What would make a small protein hold NatA more tightly?

The target is NatA, an enzyme that acetylates the N-termini of proteins; the chain shown may be only one domain of it. Its sequence is: MNIRCAKPEDLMTMQHCNLLCLPENYQMKYYFYHGLTWPQLSYVAEDDKGGIVGYVLAKMEEPEPNEESRHGHITSLAVKRSYRRLGLAQKLMNQASQAMVECFNAQYVSLHVRKSNRAALNLYTNSLKFKIIEVEPKYYADGGGRLCHASRPQRICGGR

The site is mostly helical: P8, E9, L11 and M12 in one stretch, K29, F32, Y33, G35, L36 and T37 in another, with P39 in a loop beyond. It is largely greasy, with a positive charge at K29. The binder is a minibinder of 79 residues that meets it with strand 5 and helix 1. The starting sequence, which is the first template, is: GIETYEDDRGRTVAKRGDFVVYIAIEEESPDGMNVYVVEMYRVDENGRENEMMVLRVRNYLSIIIRNTFALYAAYAKSQ

Structure prediction before any mutation:
Amino acid sequence: MNIRCAKPEDLMTMQHCNLLCLPENYQMKYYFYHGLTWPQLSYVAEDDKGGIVGYVLAKMEEPEPNEESRHGHITSLAVKRSYRRLGLAQKLMNQASQAMVECFNAQYVSLHVRKSNRAALNLYTNSLKFKIIEVEPKYYADGGGRLCHASRPQRICGGR
Amino acid sequence: GIETYEDDRGRTVAKRGDFVVYIAIEEESPDGMNVYVVEMYRVDENGRENEMMVLRVRNYLSIIIRNTFALYAAYAKSQ
Repeated sequence: MNIRCAKPEDLMTMQHCNLLCLPENYQMKYYFYHGLTWPQLSYVAEDDKGGIVGYVLAKMEEPEPNEESRHGHITSLAVKRSYRRLGLAQKLMNQASQAMVECFNAQYVSLHVRKSNRAALNLYTNSLKFKIIEVEPKYYADGGGRLCHASRPQRICGGR
Repeated sequence: GIETYEDDRGRTVAKRGDFVVYIAIEEESPDGMNVYVVEMYRVDENGRENEMMVLRVRNYLSIIIRNTFALYAAYAKSQ
């Protein structure tokens, strides 16, 4: 397994992986928006044959007026079912978070997760130490709520 | 390579093969990472420009030009 920065040619495959894995789907225009604005922030996981088995799509958030702190946002993160439980989601998140700090001086990282997604909630809260900072009941079309999480990026391999 | 010039409206025009990109400054920043409106077209066999996409992006102009054509080459192969 190899983790690398996403290339322009990966964006279509990332969208396909998103469609296979998640109910929250994005048009190719949004992938182009990420790839043109923050080419440094998206990562893919490859198997031994170069096939993409997971990705993270990430961006920087515009600060509020008079806000000095910058933060990144994880737009989408997925790993194909048969490649889960290998720590790939954590590795993808770590790479994207490190890039946000190194390239954009991010002070923290935010993301949203469905309240009903127990596996993702456990990963973010217990393994990655994200904190729940906001609850949005009935956000999704099926009546499901979402949580906004935030975490300060930490030095993982000698990063600042 | 990529052919670039400025049109009579002050936009940067970038061309390669059948692709034309128009890039206009929407917001200037002191550090040069301006907000640009990027309009992306493919030229058909009749010489007509057909809009593919319009995006607002913040980056350096040189990075936008280079990465736009890499993305379009990949997108065009998938169609």

Every structure here is a computer model, and every verdict on binding is a prediction drawn from it, not a measurement.

1. Does V54E + L55V + R58E make the binder bind the target better? No, it is predicted to bind worse, so the template stays. All three positions are on strand 5. V54's backbone hydrogen bond to K29 is lost, and V55 keeps K29 but not F32 or Y33, which L55 also covered. R58 had a salt bridge with the target's E62; E58 puts a negative charge near another, which probably repels.

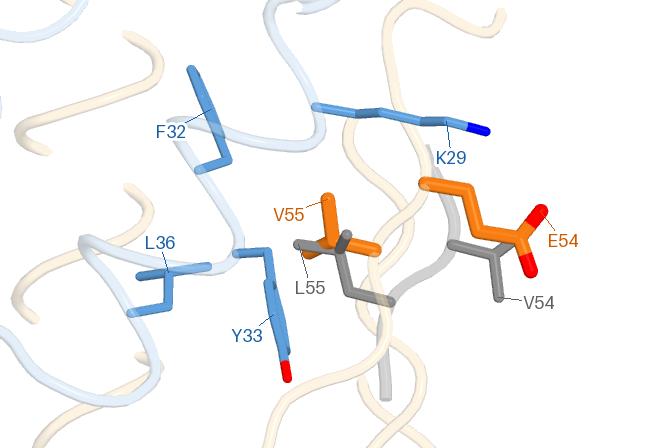
Close-up of L55V and V54E on the binder, with the old side chains gray, the new ones orange and target residues K29, F32, Y33 and L36 blue. In every panel, a dashed line is a polar contact in that particular model; the text counts only contacts that most of the models share.

2. If M53Y + L55V + A70L were made, would binding to the target suffer? Yes, the model expects it to suffer, and the template is kept. On strand 5, Y53 holds K29 and F32 and adds M28, but V55 has only faint contact where L55 sat firmly on K29, F32 and Y33. On helix 1, L70 still rests on P8, as A70 did. The smaller valine probably fills less of the greasy site, though the trial can't separate the three edits.

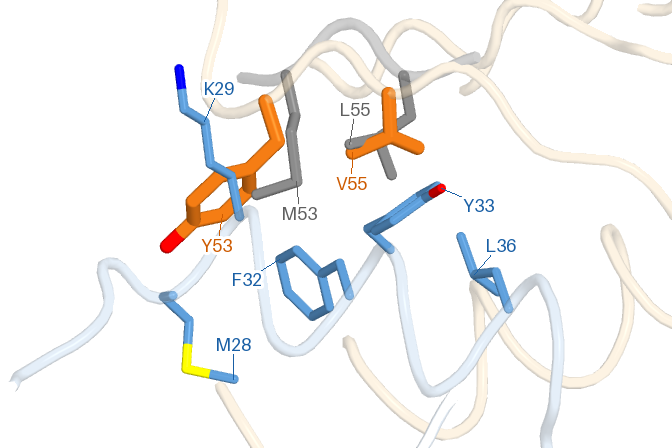
Close-up of L55V and M53Y, with target residues M28, K29, F32, Y33 and L36.

3. Where does the L55F + R58K + N67Q variant stand relative to the template? Ahead of it, by prediction, and it becomes the new template. F55 keeps K29, F32 and Y33 and adds L36, plausibly because its ring is larger than leucine's side chain. On helix 1, the side chain of Q67 hydrogen-bonds to the backbone of G35 and leans on P39, where N67 made only light contact. K58 gives up the salt bridge with E62, so the gain comes despite that loss. Which edit earns it is not settled here.

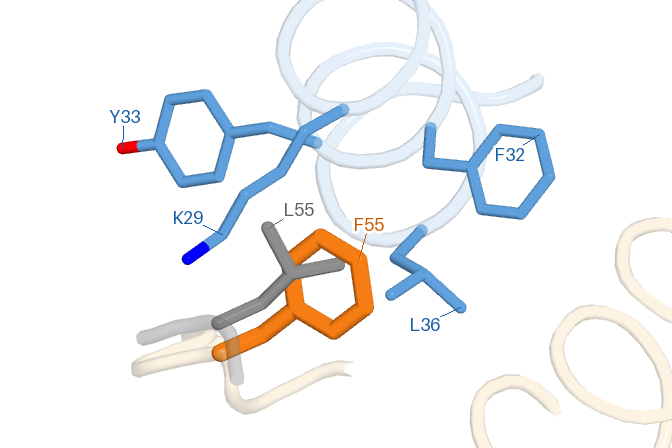
Close-up of L55F, with target residues K29, F32, Y33 and L36.

4. Does F55H + I63V + A70M make the binder bind the target better? No, weaker binding is predicted, and the template is unchanged. H55 still meets K29, Y33 and L36 but loses F32, and V54's backbone hydrogen bond to K29 goes too. V63 remains at the fringe near P39, and M70 stays on P8. Histidine is more polar than phenylalanine, which may suit this greasy patch less.

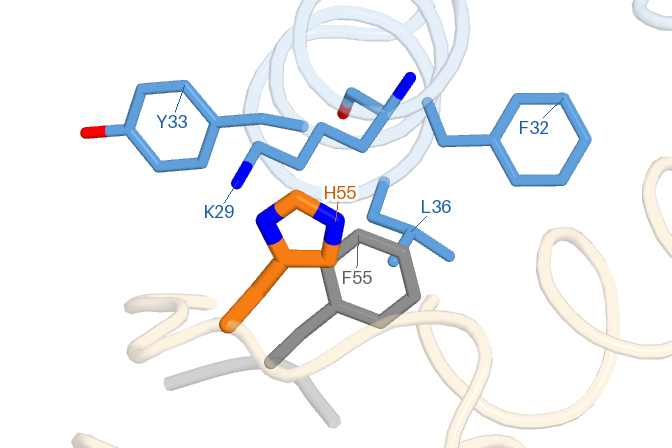
Close-up of F55H, with target residues K29, F32, Y33 and L36.

5. If F55L + L71I + S78G were made, would binding to the target suffer? No, it is predicted to hold about steady, which is no reason to replace the template. L55 loses L36 but keeps K29, F32 and Y33. On helix 1, I71 touches the same P8, L11, F32 and L36 as L71 did, and G78 drops a contact with M12 that was already slight. The contacts don't show whether one edit offsets another.

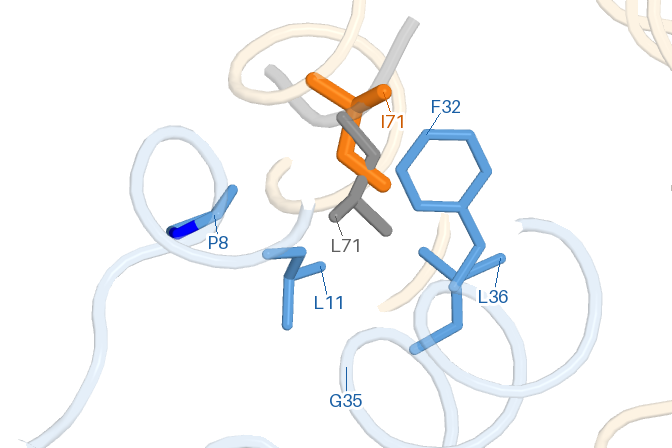
Close-up of L71I, with target residues P8, L11, F32, G35 and L36.

6. Where does the F55L + V57T + Q67M variant stand relative to the template? Behind it, the model predicts, so the template stays. L55 keeps only F32 and L36. On strand 5, T57 trades V57's greasy contact with L36 and T37 for a hydrogen bond to T37. M67 lies on P8, but its side chain can't replace glutamine's hydrogen bond to the backbone of G35, a likely part of the cost.

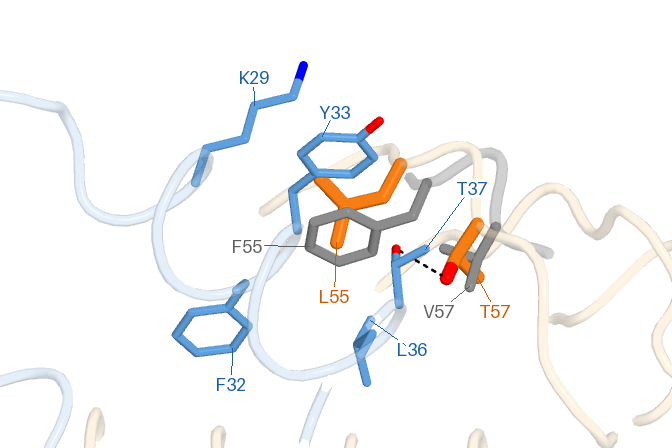
Close-up of F55L and V57T, with target residues K29, F32, Y33, L36 and T37.

7. Does V54D + F55E + Y72M make the binder bind the target better? No, binding is predicted to be far worse, and the edits are dropped. The model finds no placement it can trust, so new contacts can't be read. What was at stake is clearer: V54's backbone bond to K29, F55's hold on K29, F32, Y33 and L36, and a light touch of Y72 on F32. Swapping a large aromatic for a charged side chain at 55 probably hurts in such greasy surroundings.

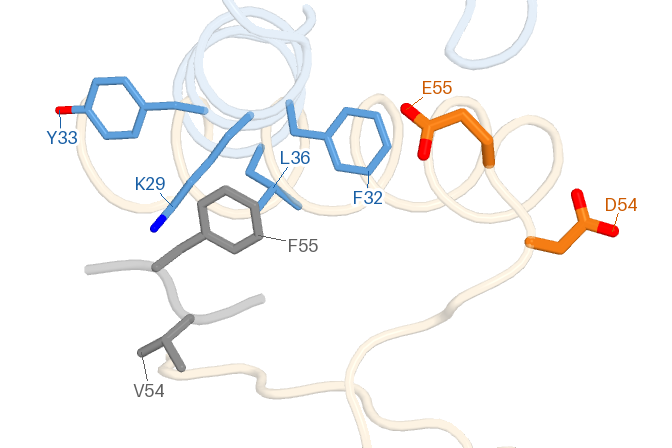
Close-up of F55E and V54D, the variant laid onto the earlier design's pose, with target residues K29, F32, Y33 and L36.

8. If Y75E were made, would binding to the target suffer? No, it is predicted to improve, and E75 joins the template. This is a single edit, so the credit is its own. Y75, on helix 1, lay against M12, M28 and F32; E75 keeps M12 and F32 and lets M28 go. Fewer contacts and a better verdict don't obviously fit together, and the contacts leave the gain unexplained.

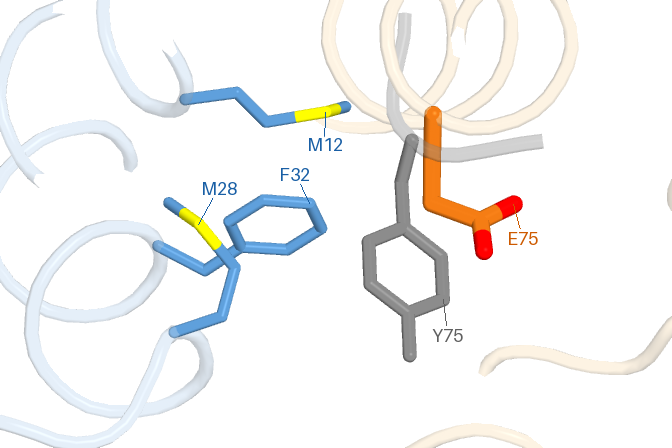
Close-up of Y75E, with target residues M12, M28 and F32.

9. Where does the S29A + F55L + I63S variant stand relative to the template? Far behind it, by prediction, and the template holds. Position 29, in a loop, touches nothing steadily before or after, and 63 only grazes P39 in both versions. L55 loses L36, while N59's side-chain hydrogen bond to the backbone of T37 and Q67's to that of G35 both vanish. The smaller side chain at 55 may loosen the fit, but the trial doesn't isolate it.

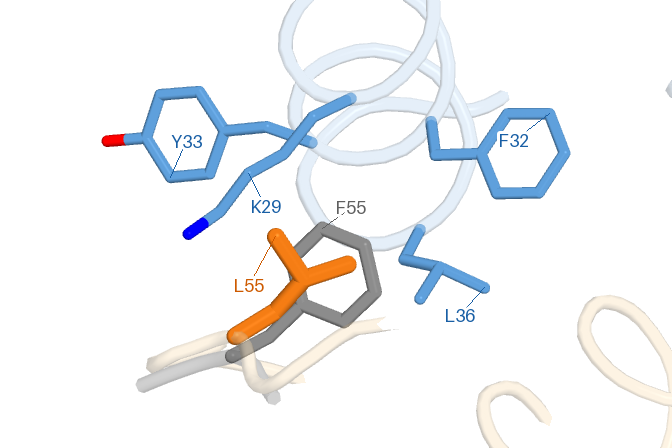
Close-up of F55L, with target residues K29, F32, Y33 and L36.

10. Does F55L, made alone, make the binder bind the target better? No, it is predicted to bind worse, and F55 stays in the template. L55 holds K29, F32 and Y33 but not L36. Elsewhere, Q67 comes off P39 and E75 off F32. With nothing else changed, the loss belongs to this edit, and leucine's smaller, non-aromatic side chain is the likely reason.

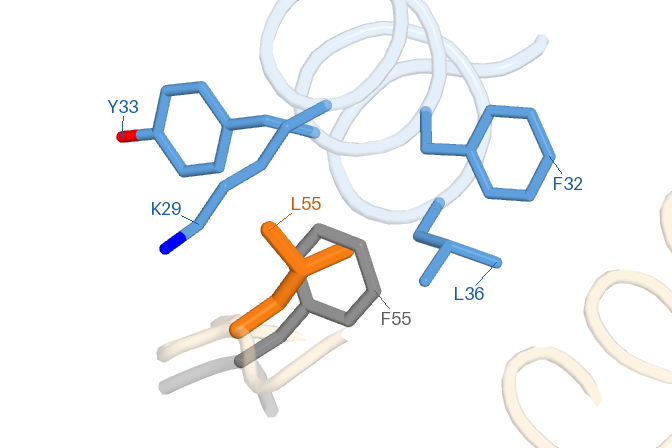
Close-up of F55L as a single edit, with target residues K29, F32, Y33 and L36.

11. If L71W were made, would binding to the target suffer? Yes, badly, according to the prediction, and the template keeps L71. That leucine sits mid-site on helix 1, against P8, L11, F32 and L36. W71 keeps only F32, and E75 loses F32 as well, while Q67 picks up P8. Tryptophan is greasy enough, so its bulk is the likelier problem.

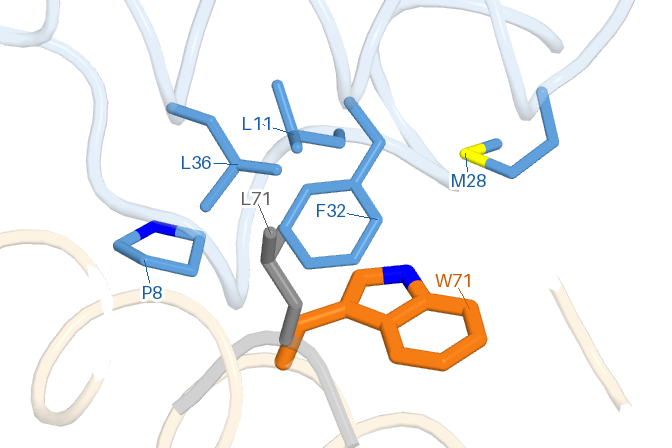
Close-up of L71W, with target residues P8, L11, M28, F32 and L36.

12. Where does the F55L + Q67V + A70W variant stand relative to the template? Far behind, the model predicts, and nothing carries forward. No trustworthy pose emerges, so the new contacts are unknown. The edits put at risk F55's broad contact, Q67's hydrogen bond to the backbone of G35 and A70's small foothold on P8. Valine can't make that side-chain hydrogen bond, which may contribute.

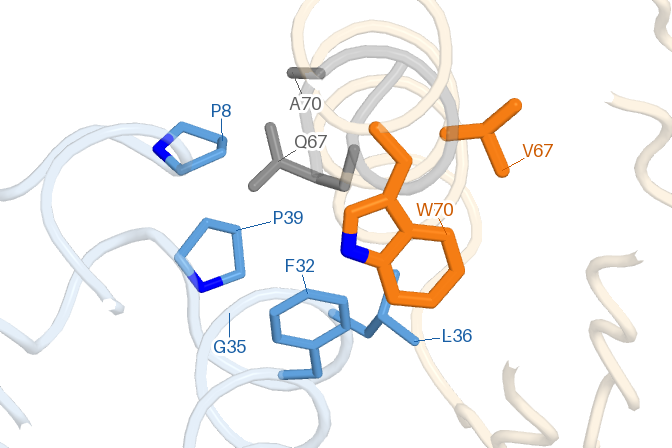
Close-up of Q67V and A70W, the variant laid onto the earlier design's pose, with target residues P8, F32, G35, L36 and P39.

13. Does Q67Y make the binder bind the target better? No, far weaker binding is predicted, and Q67 remains. Locally Y67 looks busy: it keeps the hydrogen bond to the backbone of G35 and touches P8, L11, F32 and L36. But the whole pose shifts, and strand 5 pays: M53 leaves F32, F55 leaves K29, and V54 loses its backbone bond to K29. Tyrosine's extra bulk probably forces the move.

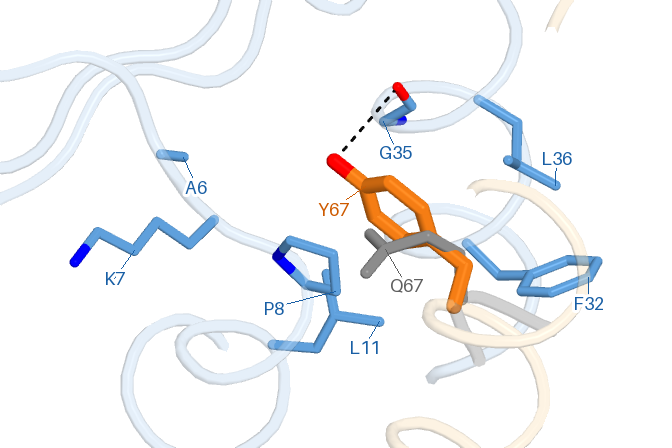
Close-up of Q67Y, the old binder laid onto the new pose, with target residues A6, K7, P8, L11, F32, G35 and L36.

14. If T68S + L71M + E75L were made, would binding to the target suffer? No, it is predicted to improve, and all three helix 1 edits enter the template. M71 keeps P8, L11, F32 and L36 and adds G35, perhaps helped by methionine's flexibility. S68 touches L36 more lightly than T68 did, and L75 only brushes M12 and F32. The edits came together, so the credit is shared.

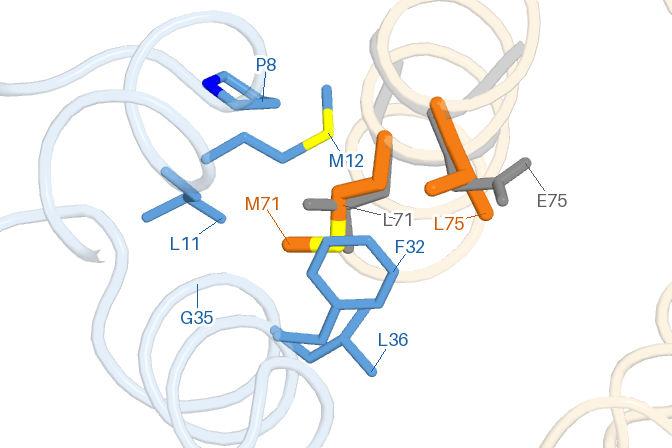
Close-up of L71M and E75L, with target residues P8, L11, M12, F32, G35 and L36.

15. Where does the M53L + F55M + V57I variant stand relative to the template? Far behind, by prediction, so the template stands. L53 still covers K29 and F32, and I57 swaps T37 for Y33 while keeping L36. The striking change is M55, which touches only Y33 where F55 spanned four residues. Losing the aromatic ring there is a plausible cause, though not an isolated one.

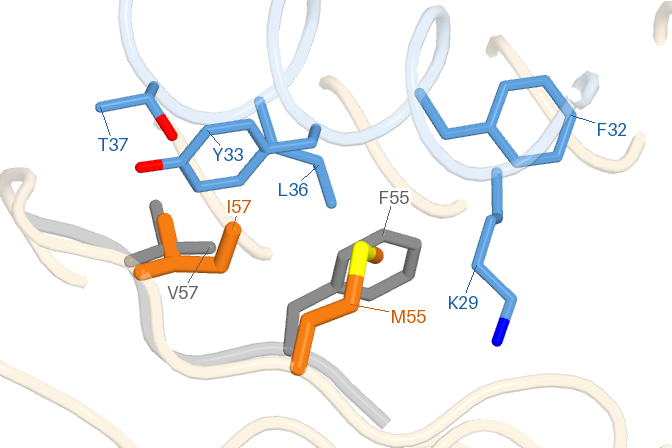
Close-up of F55M and V57I, with target residues K29, F32, Y33, L36 and T37.

16. Does R56F + S68N + S78F make the binder bind the target better? No, it is predicted to bind far worse, and the template stays. R56 and S68 had only light contact, with Y33 and L36, and S78 sat on M12. The variant has no dependable pose, so the contacts can't say which edit does the harm. F78 is much larger than serine, and crowding is one possibility.

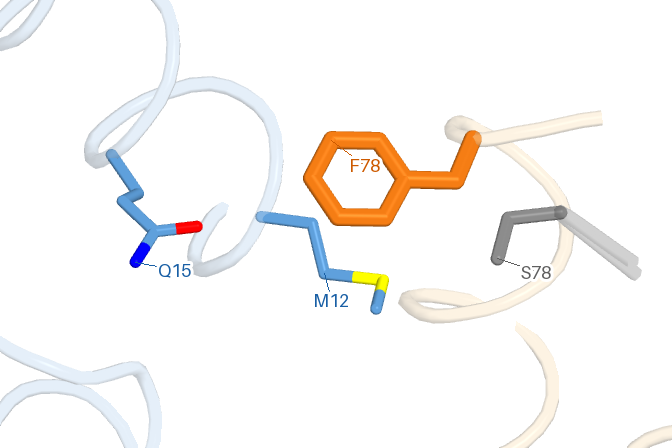
Close-up of S78F, with target residues M12 and Q15.

17. If M53L + N59P + I64E were made, would binding to the target suffer? Yes, severely, the model predicts, and the template is unchanged. The binder settles in a different pose. L53 keeps K29 but loses F32, P59 rests on P39, and E64 loses I64's faint touch on L36. N59's side chain had hydrogen-bonded to the backbone of L36 and T37; proline's can't, which probably matters.

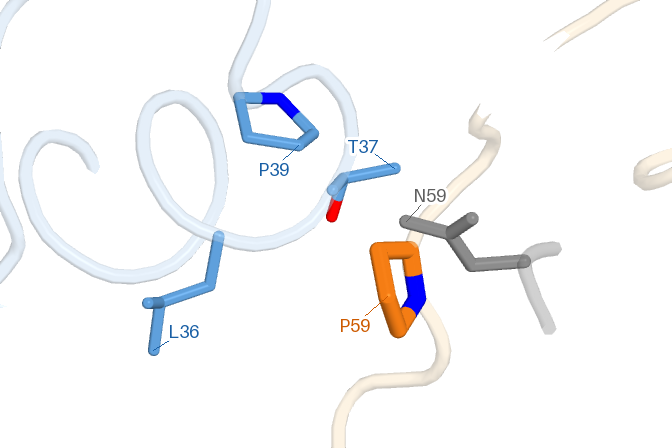
Close-up of N59P, with target residues L36, T37 and P39.

The best design is therefore the one from trial 14, predicted to bind far better than the start, with a confident modelled interface. Its sequence is: GIETYEDDRGRTVAKRGDFVVYIAIEEESPDGMNVYVVEMYRVDENGRENEMMVFRVKNYLSIIIRQSFAMYAALAKSQ

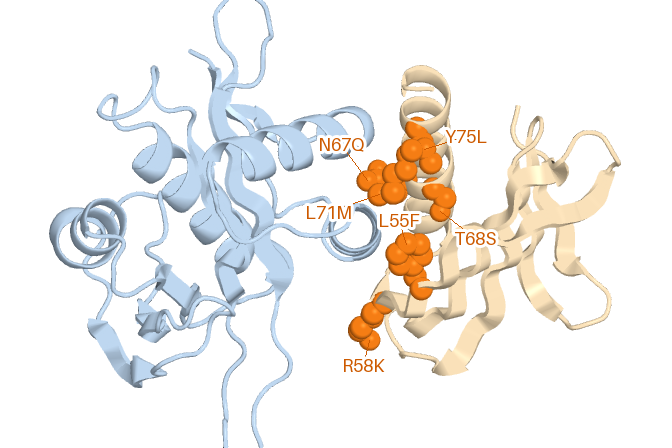
The whole final complex, target pale blue and binder pale orange, with the side chains that differ from the start as orange spheres.

So what does this target want from a binder? The predictions favor a greasy strand and helix, with a few well-placed hydrogen bonds. Position 55 wants phenylalanine, across K29, F32, Y33 and L36: leucine alone costs binding, though one combination containing it comes out level, and valine, histidine, glutamate and methionine appear only in losing combinations. Position 71 wants a flexible, greasy side chain of moderate size; methionine is in the best design, and tryptophan is too much. Position 67 favors glutamine, bonded to the backbone of G35, over bulky tyrosine. N59's side-chain bonds to the backbone of L36 and T37 look worth keeping, as does V54's backbone bond to K29, though neither was tested alone. At 75, glutamate improves on tyrosine, and leucine then arrives within a winning set, so heavy contact there seems unnecessary. Best avoided are acidic residues at 54 and 55 and oversized side chains on helix 1, with the caution that many of these edits were tried only in company.